The surface this nanobody covers is a patchwork of helix and loop, with alanine, leucine and proline side chains lying among charged ones. It belongs to a bacterial protein annotated as a methylated-DNA-[protein]-cysteine S-methyltransferase DNA binding domain-containing protein.

Target sequence: MPRKDSKASADAQFRARVLELVAQIPRGKVVTYGQVATMVDSPRSARAVGGVLSGLKSGPPTELPWHRVINSRGGVSAPNEPHRFQVQRALLEAEGVVFRENGTCDLKAFRWVAQGWSWE

Starting nanobody: QVQLVEYGGGSVQAGGYLRLSCVASGSISRIYYNGWYRQAPGKERELVASILNDGDTNYADSVKGRFTISRDNAKNTVYLQMNSLKPEDTAVYYCAAIISSSDYDLYWGQGTQVTVSS

This is the structural model for those sequences.
Amino acid sequence: MPRKDSKASADAQFRARVLELVAQIPRGKVVTYGQVATMVDSPRSARAVGGVLSGLKSGPPTELPWHRVINSRGGVSAPNEPHRFQVQRALLEAEGVVFRENGTCDLKAFRWVAQGWSWE
Amino acid sequence: QVQLVEYGGGSVQAGGYLRLSCVASGSISRIYYNGWYRQAPGKERELVASILNDGDTNYADSVKGRFTISRDNAKNTVYLQMNSLKPEDTAVYYCAAIISSSDYDLYWGQGTQVTVSS
């Protein structure tokens, strides 16, 4: 099998695992990109999680809750498109997530604790 | 192309009430989110109340039990009923919406002043 096809298959499997996990995040809860990476057994792949989710941010959040994945400080990240992080924040606020003046939420209060996982 | 216009602001005595409305017009295919925000002088804009396309609502703690958000989808209009008004409710109130006209961006109205005197 060509090495190109093996890498493409591995990338497709990673994407599928990320999307499957993100679909499970409950309303009003958040996870970080690093937590998603850890939960799909690729703990150094937080940037790659961001890449998977960036392709979804132009679509409706009712299909897949991409807005529930946030950065490690409890904030939304869209430095090149500041109006887009306002959408993510608005959706999270509609679900009851509270943001401080500095644009971050309290991860201790809003972090999703999935069954069988420890975040320590 | 999409405009949000707020109506119903004004001055009222503490303990009074006001009803704000926000009419969306233009090339609108779907509204996924409506929110009412407020900004007092020298403060950051804060969420007051929101309603999702499935009807789920959320309120800031400071307005729970006093304010009610509702929506009339046939008129593309969202309402904020404000009861038991207090001087700390004084602010410019902004309507916001996430609208599927060409992208899923947050659109803002120009704001309406609400002033509550003691």

Every structure here, and every rise, fall or tie in binding, is a computed estimate rather than a measurement. Residues are numbered sequentially along each chain, not by an antibody scheme.

At the start, the binder's Tyr33, Ser50 and Leu52 gather around the target's Ala94, while Asp54 and Asp56 in CDR2 form salt bridges with the target's Arg27. A script makes each candidate by placing two substitutions in the best design so far, called the parent.

## Candidate 1: Ser100Ile and Tyr104Ile

Both positions are in CDR3. Ser100 has no lasting contact with the target, while Tyr104 lies against the target's Ser58, Gly59 and Pro60.

The pair brings a large predicted gain and becomes the parent. Ile100 now rests on the target's Pro60. Ile104 touches the target's Ser58 and Val87, and its backbone hydrogen-bonds to Ser58 and His83. Added nonpolar contact and a better-anchored loop probably help, though neither substitution can be credited alone.

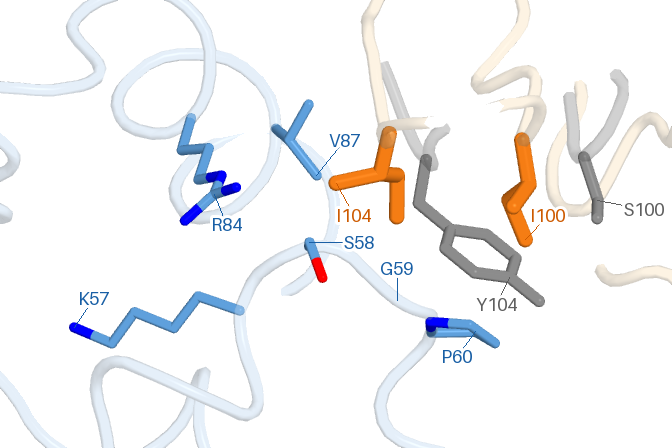
Tyr104Ile and Ser100Ile near the target's Ser58, Pro60 and Val87, with old side chains in gray, new ones in orange and target residues in blue. Only one of the repeated predictions is pictured each time, with dashes for its possible hydrogen bonds; the text follows the consensus of the predictions, so the two can differ.

## Candidate 2: Tyr32Thr and Leu106Glu

Tyr32 in CDR1 contacts the target's Pro60, Pro61 and Leu91. Leu106 in CDR3 leans on the target's Gln86 and Ala90.

Predicted binding is sharply reduced, and the parent stays. No reliable complex emerges, so new contacts cannot be read. Shrinking a ring and putting a charge beside an alanine could each spoil nonpolar packing.

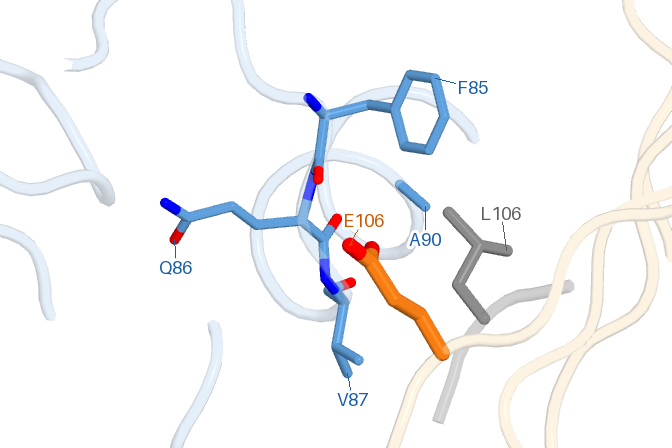
Leu106Glu beside the target's Gln86, Val87 and Ala90.

## Candidate 3: Tyr33Gln and Ser50Thr

Tyr33 in CDR1 sits on the target's Ala94, which Ser50 in CDR2 only grazes.

Predicted binding is essentially unchanged, so the parent is kept. Gln33 hydrogen-bonds to the backbone of the target's Ala90, and Thr50 settles against Ala94. The threonine's extra methyl may make up for the missing ring.

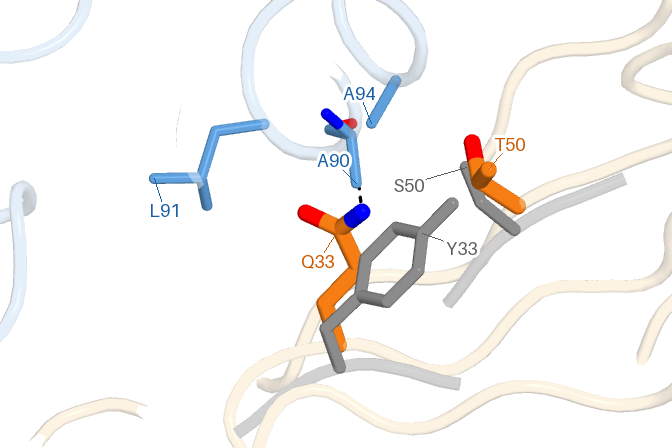
Tyr33Gln and Ser50Thr with the target's Ala90, Leu91 and Ala94.

## Candidate 4: Leu52Phe and Ile104Trp

Leu52 in CDR2 makes no consistent contact in this parent. Ile104 touches the target's Ser58 and Val87, with backbone hydrogen bonds to Ser58 and His83.

This candidate outperforms the parent in silico and replaces it. The binder shifts, and Phe52 meets the target's Arg27, Ala94 and Glu95. Trp104 fits against the target's Glu63, Trp66, His67 and Leu91, hydrogen-bonds to the Thr62 backbone and keeps the link to His83. Tryptophan's broad ring and NH group seem well matched to this partly polar pocket. The binder's Tyr32 also leaves the prolines and hydrogen-bonds to the target's Arg68.

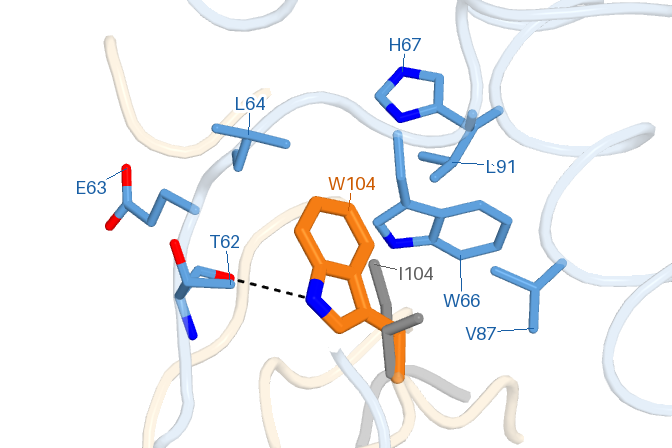
Ile104Trp among the target's Thr62, Trp66, His67 and Leu91, with the old binder laid onto the new pose.

## Candidate 5: Asp54Tyr and Ile100Leu

Asp54 forms a salt bridge with the target's Arg27, and Ile100 now lies against the target's Glu63.

The result is a large predicted loss, and candidate 4 remains the parent. Tyr54 merely brushes the target, and Leu100 moves to the target's Pro61. The binder's Tyr32 loses its bond to Arg68, and Trp104 loses its hold on His67 and His83. The damage may come from this wider loosening as much as from the missing charge.

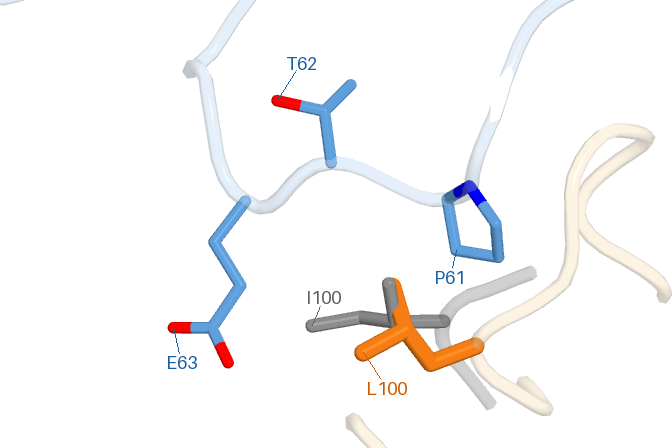
Ile100Leu near the target's Pro61, Thr62 and Glu63.

## Candidate 6: Tyr32Gln and Trp104Leu

Tyr32 hydrogen-bonds to the target's Arg68 and touches its Leu91, while Trp104 occupies the pocket by the target's Trp66.

Together the substitutions are computed to be strongly unfavorable, and both are dropped. Gln32 bonds to the target's Glu63 instead. Leu104 reaches the target's Trp66, Val87 and Gln88, but its side chain cannot hydrogen-bond to Thr62. Removing both rings probably leaves this area poorly filled.

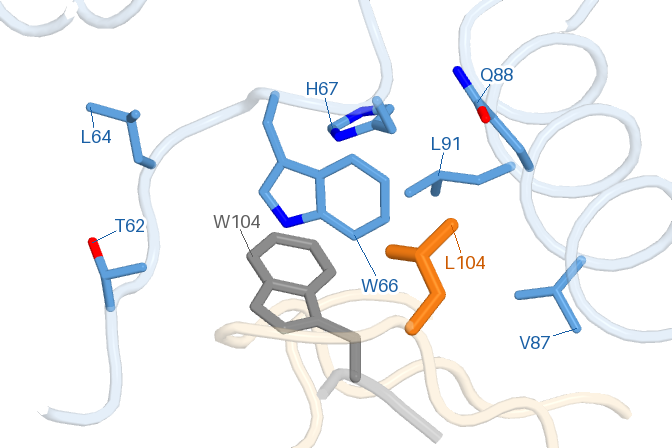
Trp104Leu with the target's Thr62, Trp66, Val87 and Gln88.

## Candidate 7: Phe52Leu and Ser102Thr

Phe52 spans the target's Arg27, Ala94 and Glu95. Ser102 in CDR3 skims the target's Leu56, Lys57, Gly59 and Pro61.

This design underperforms badly in silico and is set aside. Of the ring's partners, Leu52 keeps only Ala94, while Thr102 hardly reaches the target's Ser58. The bond from the binder's Tyr32 to Arg68 disappears too. Leucine may be too small to span the site, although the threonine could share the blame.

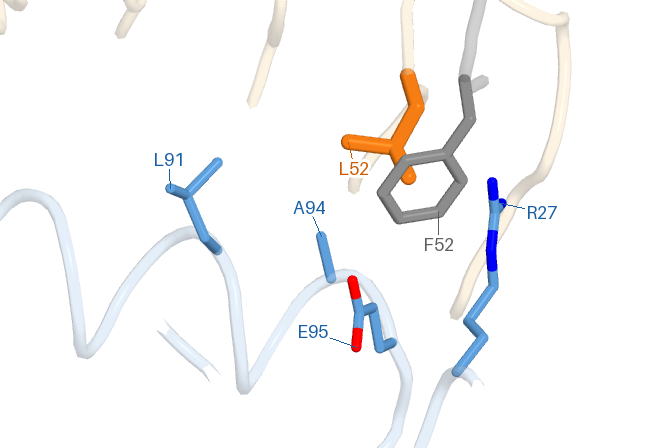
Phe52Leu beside the target's Arg27, Ala94 and Glu95.

## Candidate 8: Asn53Tyr and Ile98Met

Asn53 in CDR2 hydrogen-bonds to the target's Glu63, and Ile98 in CDR3 covers the target's Val87 and Leu91.

The changes are predicted to be harmless but no improvement, so the parent stands. Met98 covers the same nonpolar residues, while Tyr53 makes only glancing contact. The hydrogen bond from position 53 appears dispensable.

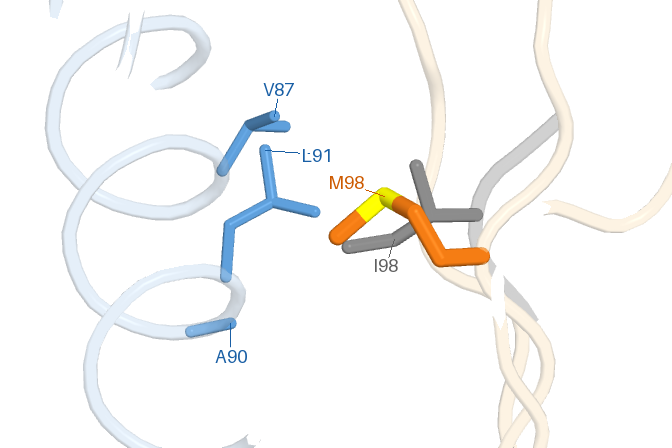
Ile98Met against the target's Val87, Ala90 and Leu91.

## Candidate 9: Asp103Gly and Trp104Asp

In CDR3, Asp103 rests against the target's Lys57, and Trp104 contacts the target's Glu63, Trp66, His67 and Leu91.

A large predicted loss rules the pair out, and the model finds no dependable placement for the binder. Aspartate would leave much of the pocket empty and bring negative charge near Glu63, while glycine may loosen the loop.

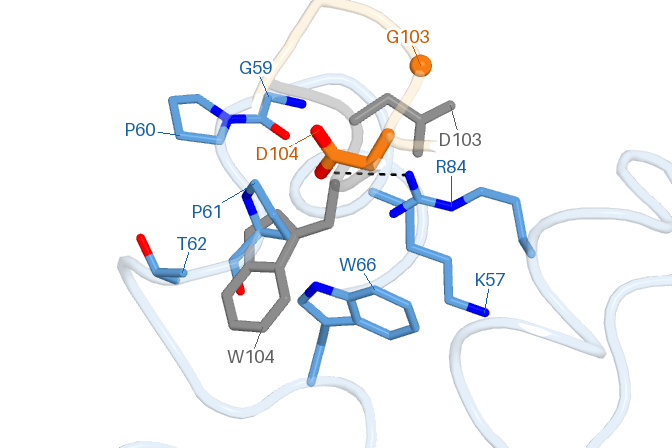
Trp104Asp and Asp103Gly near the target's Lys57, Thr62, Trp66 and Arg84.

## Candidate 10: Ile100Ser and Trp104Phe

Ile100 touches the target's Glu63, and Trp104 fills its pocket while hydrogen-bonding to the target's Thr62 backbone.

Predicted binding is greatly reduced, leaving the parent in place. The binder shifts and Ser100 loses contact. Phe104 lies along the target's Ser58 to Pro61, also touching Trp66 and Val87, and the binder's Tyr32 returns to the prolines. An aromatic ring at 104 seems insufficient to hold the parent's pose, at least without Ile100.

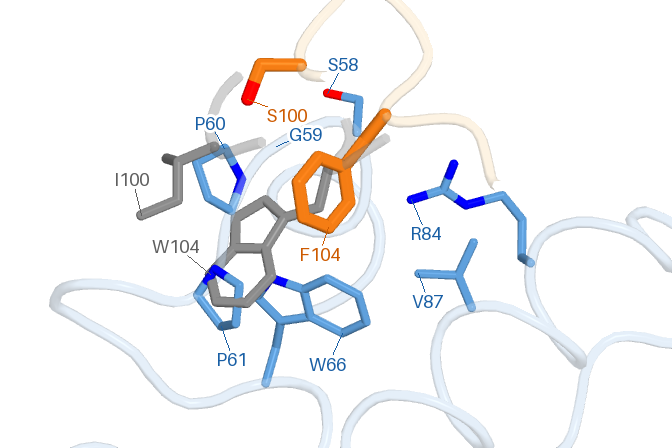
Trp104Phe and Ile100Ser with the target's Ser58, Pro60, Pro61, Trp66 and Val87.

## Candidate 11: Arg30Ser and Trp104Glu

Arg30 in CDR1 makes a salt bridge with the target's Glu63, which Trp104 also touches.

The combination is predicted to be very harmful and is discarded. The binder's position becomes too uncertain to read contacts. Removing a positive charge and adding a negative one, both near Glu63, plausibly compounds the loss of the ring.

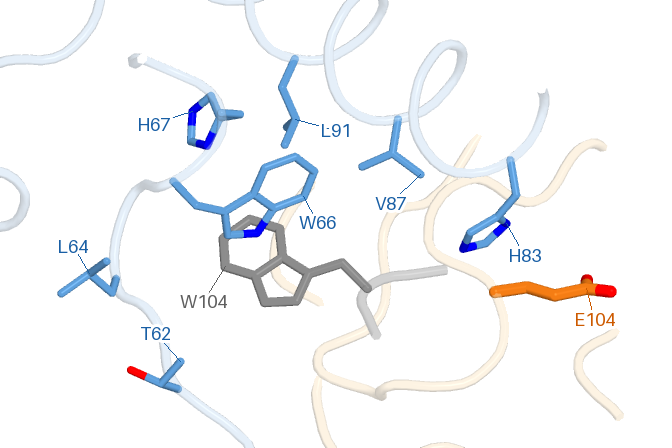
Trp104Glu near the target's Thr62, Trp66, His67 and Leu91, with the variant laid onto the parent's pose.

## Candidate 12: Asp54Asn and Ser101Ile

Asp54 pairs with the target's Arg27, while Ser101 in CDR3 is just within reach of the target's Pro61.

The computed effect is about neutral, and the parent is retained. Asn54 has no stable partner, and Ile101 still only grazes Pro61. This salt bridge looks optional, perhaps because the binder's Asp56 can also pair with Arg27.

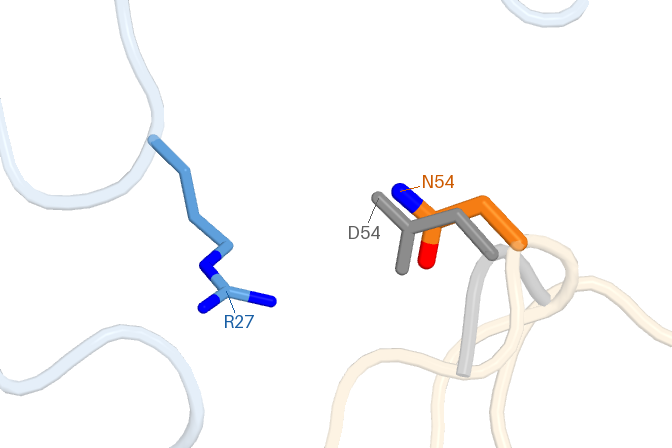
Asp54Asn next to the target's Arg27.

## Candidate 13: Asn53Gly and Ile100Leu

Both original residues meet the target's Glu63, Asn53 through a hydrogen bond and Ile100 through packing.

The pair is computed to be unfavorable and is not kept. Gly53 loses contact, Leu100 stays on Glu63, and the binder's Tyr32 releases the target's Arg68. That bond also vanished with Leu100 in candidate 5, hinting that isoleucine's shape matters, though glycine's flexibility may contribute.

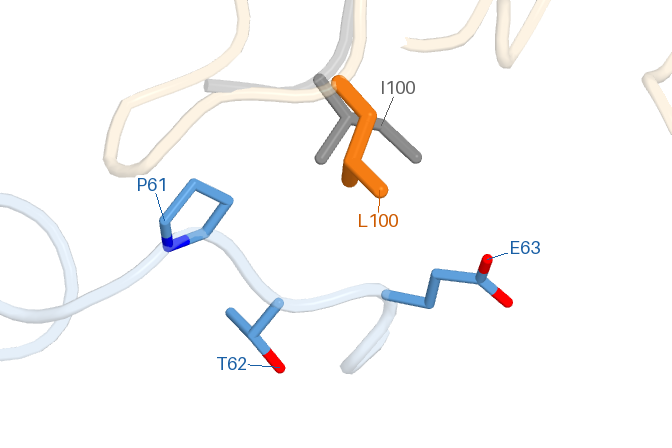
Ile100Leu alongside the target's Pro61, Thr62 and Glu63.

## Candidate 14: Ser102Asn and Leu106Val

Ser102 lightly touches the target around Lys57 and Gly59, and Leu106 lies against the target's Gln86.

Predicted binding is reduced, so the parent carries on. Asn102 hydrogen-bonds to the backbone of the target's Gly59 and contacts Pro61, while Val106 moves to the target's Val87. However, the binder's Trp104 loses its contacts with His67 and His83. The new interactions may come at the cost of seating the tryptophan.

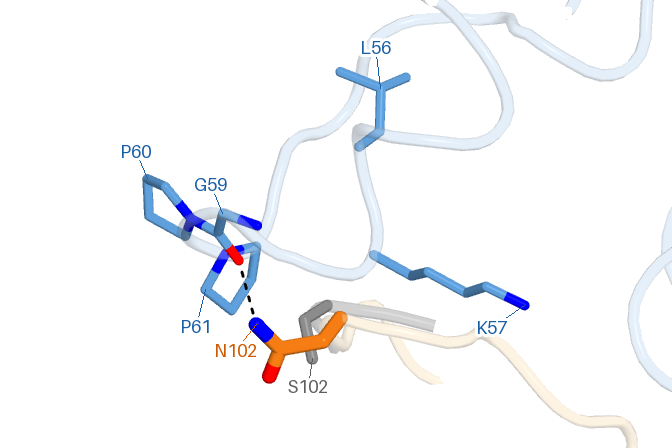
Ser102Asn near the target's Lys57, Gly59 and Pro61.

## Candidate 15: Tyr32Trp and Asp54Thr

Tyr32 contacts the target's Arg68 and Leu91, and Asp54 bridges to the target's Arg27.

In silico, the candidate underperforms by a wide margin and is rejected. It yields no trustworthy pose. Since Asn54 was tolerated, suspicion falls on the bulkier Trp32, which lacks tyrosine's hydroxyl, but Thr54 is not cleared.

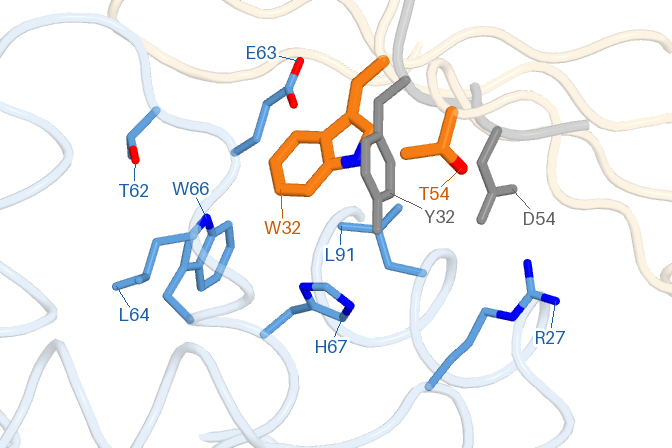
Tyr32Trp and Asp54Thr with the target's Arg27, Glu63, Trp66 and Leu91.

## Candidate 16: Phe52Tyr and Asp103Gly

Phe52 lies against the target's Arg27, Ala94 and Glu95, and Asp103 against the target's Lys57.

These substitutions give a large predicted loss and are left behind. Without a convincing complex, the cause is unclear. The added hydroxyl may not fit, or Gly103, also present in candidate 9, may unsettle CDR3.

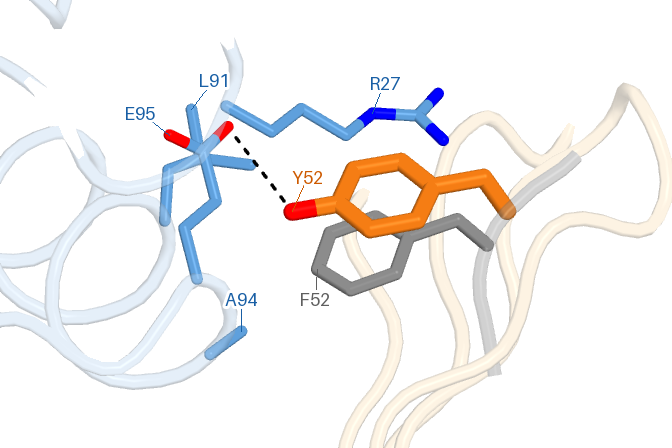
Phe52Tyr near the target's Arg27, Ala94 and Glu95.

## Candidate 17: Tyr33Val and Asn58Leu

Tyr33 covers the target's Leu91 and Ala94, and Asn58 in CDR2 hydrogen-bonds to the Ala94 backbone.

Predicted binding is improved, and this becomes the parent. Val33 retains contact with Ala94, and Leu58 lies on the target's Gly96. The binder's Tyr32 gains hydrogen bonds to the target's Arg27 and Glu95, and framework Tyr37 bonds to the target's Ala90 backbone. A smaller residue at 33 may let its neighbors settle closer, while leucine covers the exposed glycine.

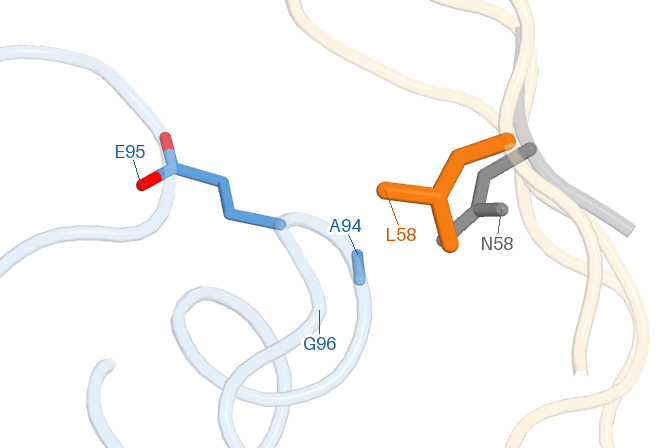
Asn58Leu beside the target's Ala94, Glu95 and Gly96.

## What this target wants

Candidate 17 is the best design overall, with a confidently modelled interface and a large predicted gain over the start. It carries Tyr33Val, Leu52Phe, Asn58Leu, Ser100Ile and Tyr104Trp.

Final nanobody: QVQLVEYGGGSVQAGGYLRLSCVASGSISRIYVNGWYRQAPGKERELVASIFNDGDTLYADSVKGRFTISRDNAKNTVYLQMNSLKPEDTAVYYCAAIIISSDWDLYWGQGTQVTVSS

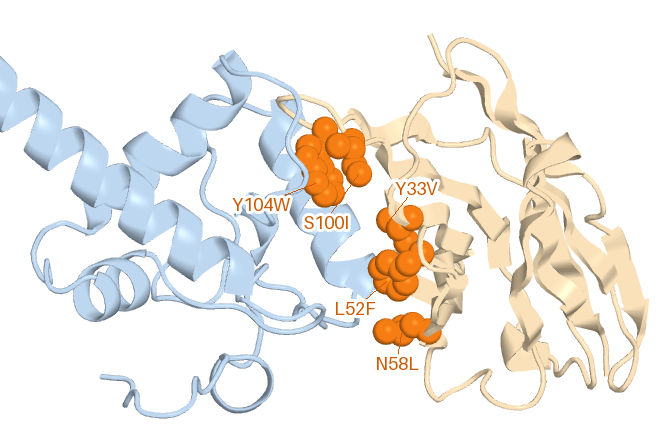
The whole final complex, with the target in pale blue, the binder in pale orange and side chains that differ from the start as orange spheres.

Because substitutions came in pairs, preferences at single positions are inferences. The predictions favor three aromatic anchors on the binder. Trp104 fills the pocket by the target's Trp66, His67 and Leu91 and bonds to Thr62. Tyr32 touches Leu91 and offers its hydroxyl to the target's Arg27, Arg68 and Glu95. Phe52 lies across Arg27 and Glu95.

Around these, the predictions favor nonpolar binder side chains: Ile100 against the target's Glu63, and Val33, Leu58, Leu106 and isoleucine or methionine at 98 along the target's surface from Gln86 to Gly96. The binder's Arg30 and Asp103 supply charges complementary to the target's Glu63 and Arg84, while its Asn53 hydrogen bond and Asp54 salt bridge look expendable.

The predictions argue against replacing any of the three anchors, even with another aromatic, and especially against acids at binder position 104. Leucine at 100, glycine at 103, larger residues at 102 and glutamate or valine at 106 also appear only in candidates with predicted losses.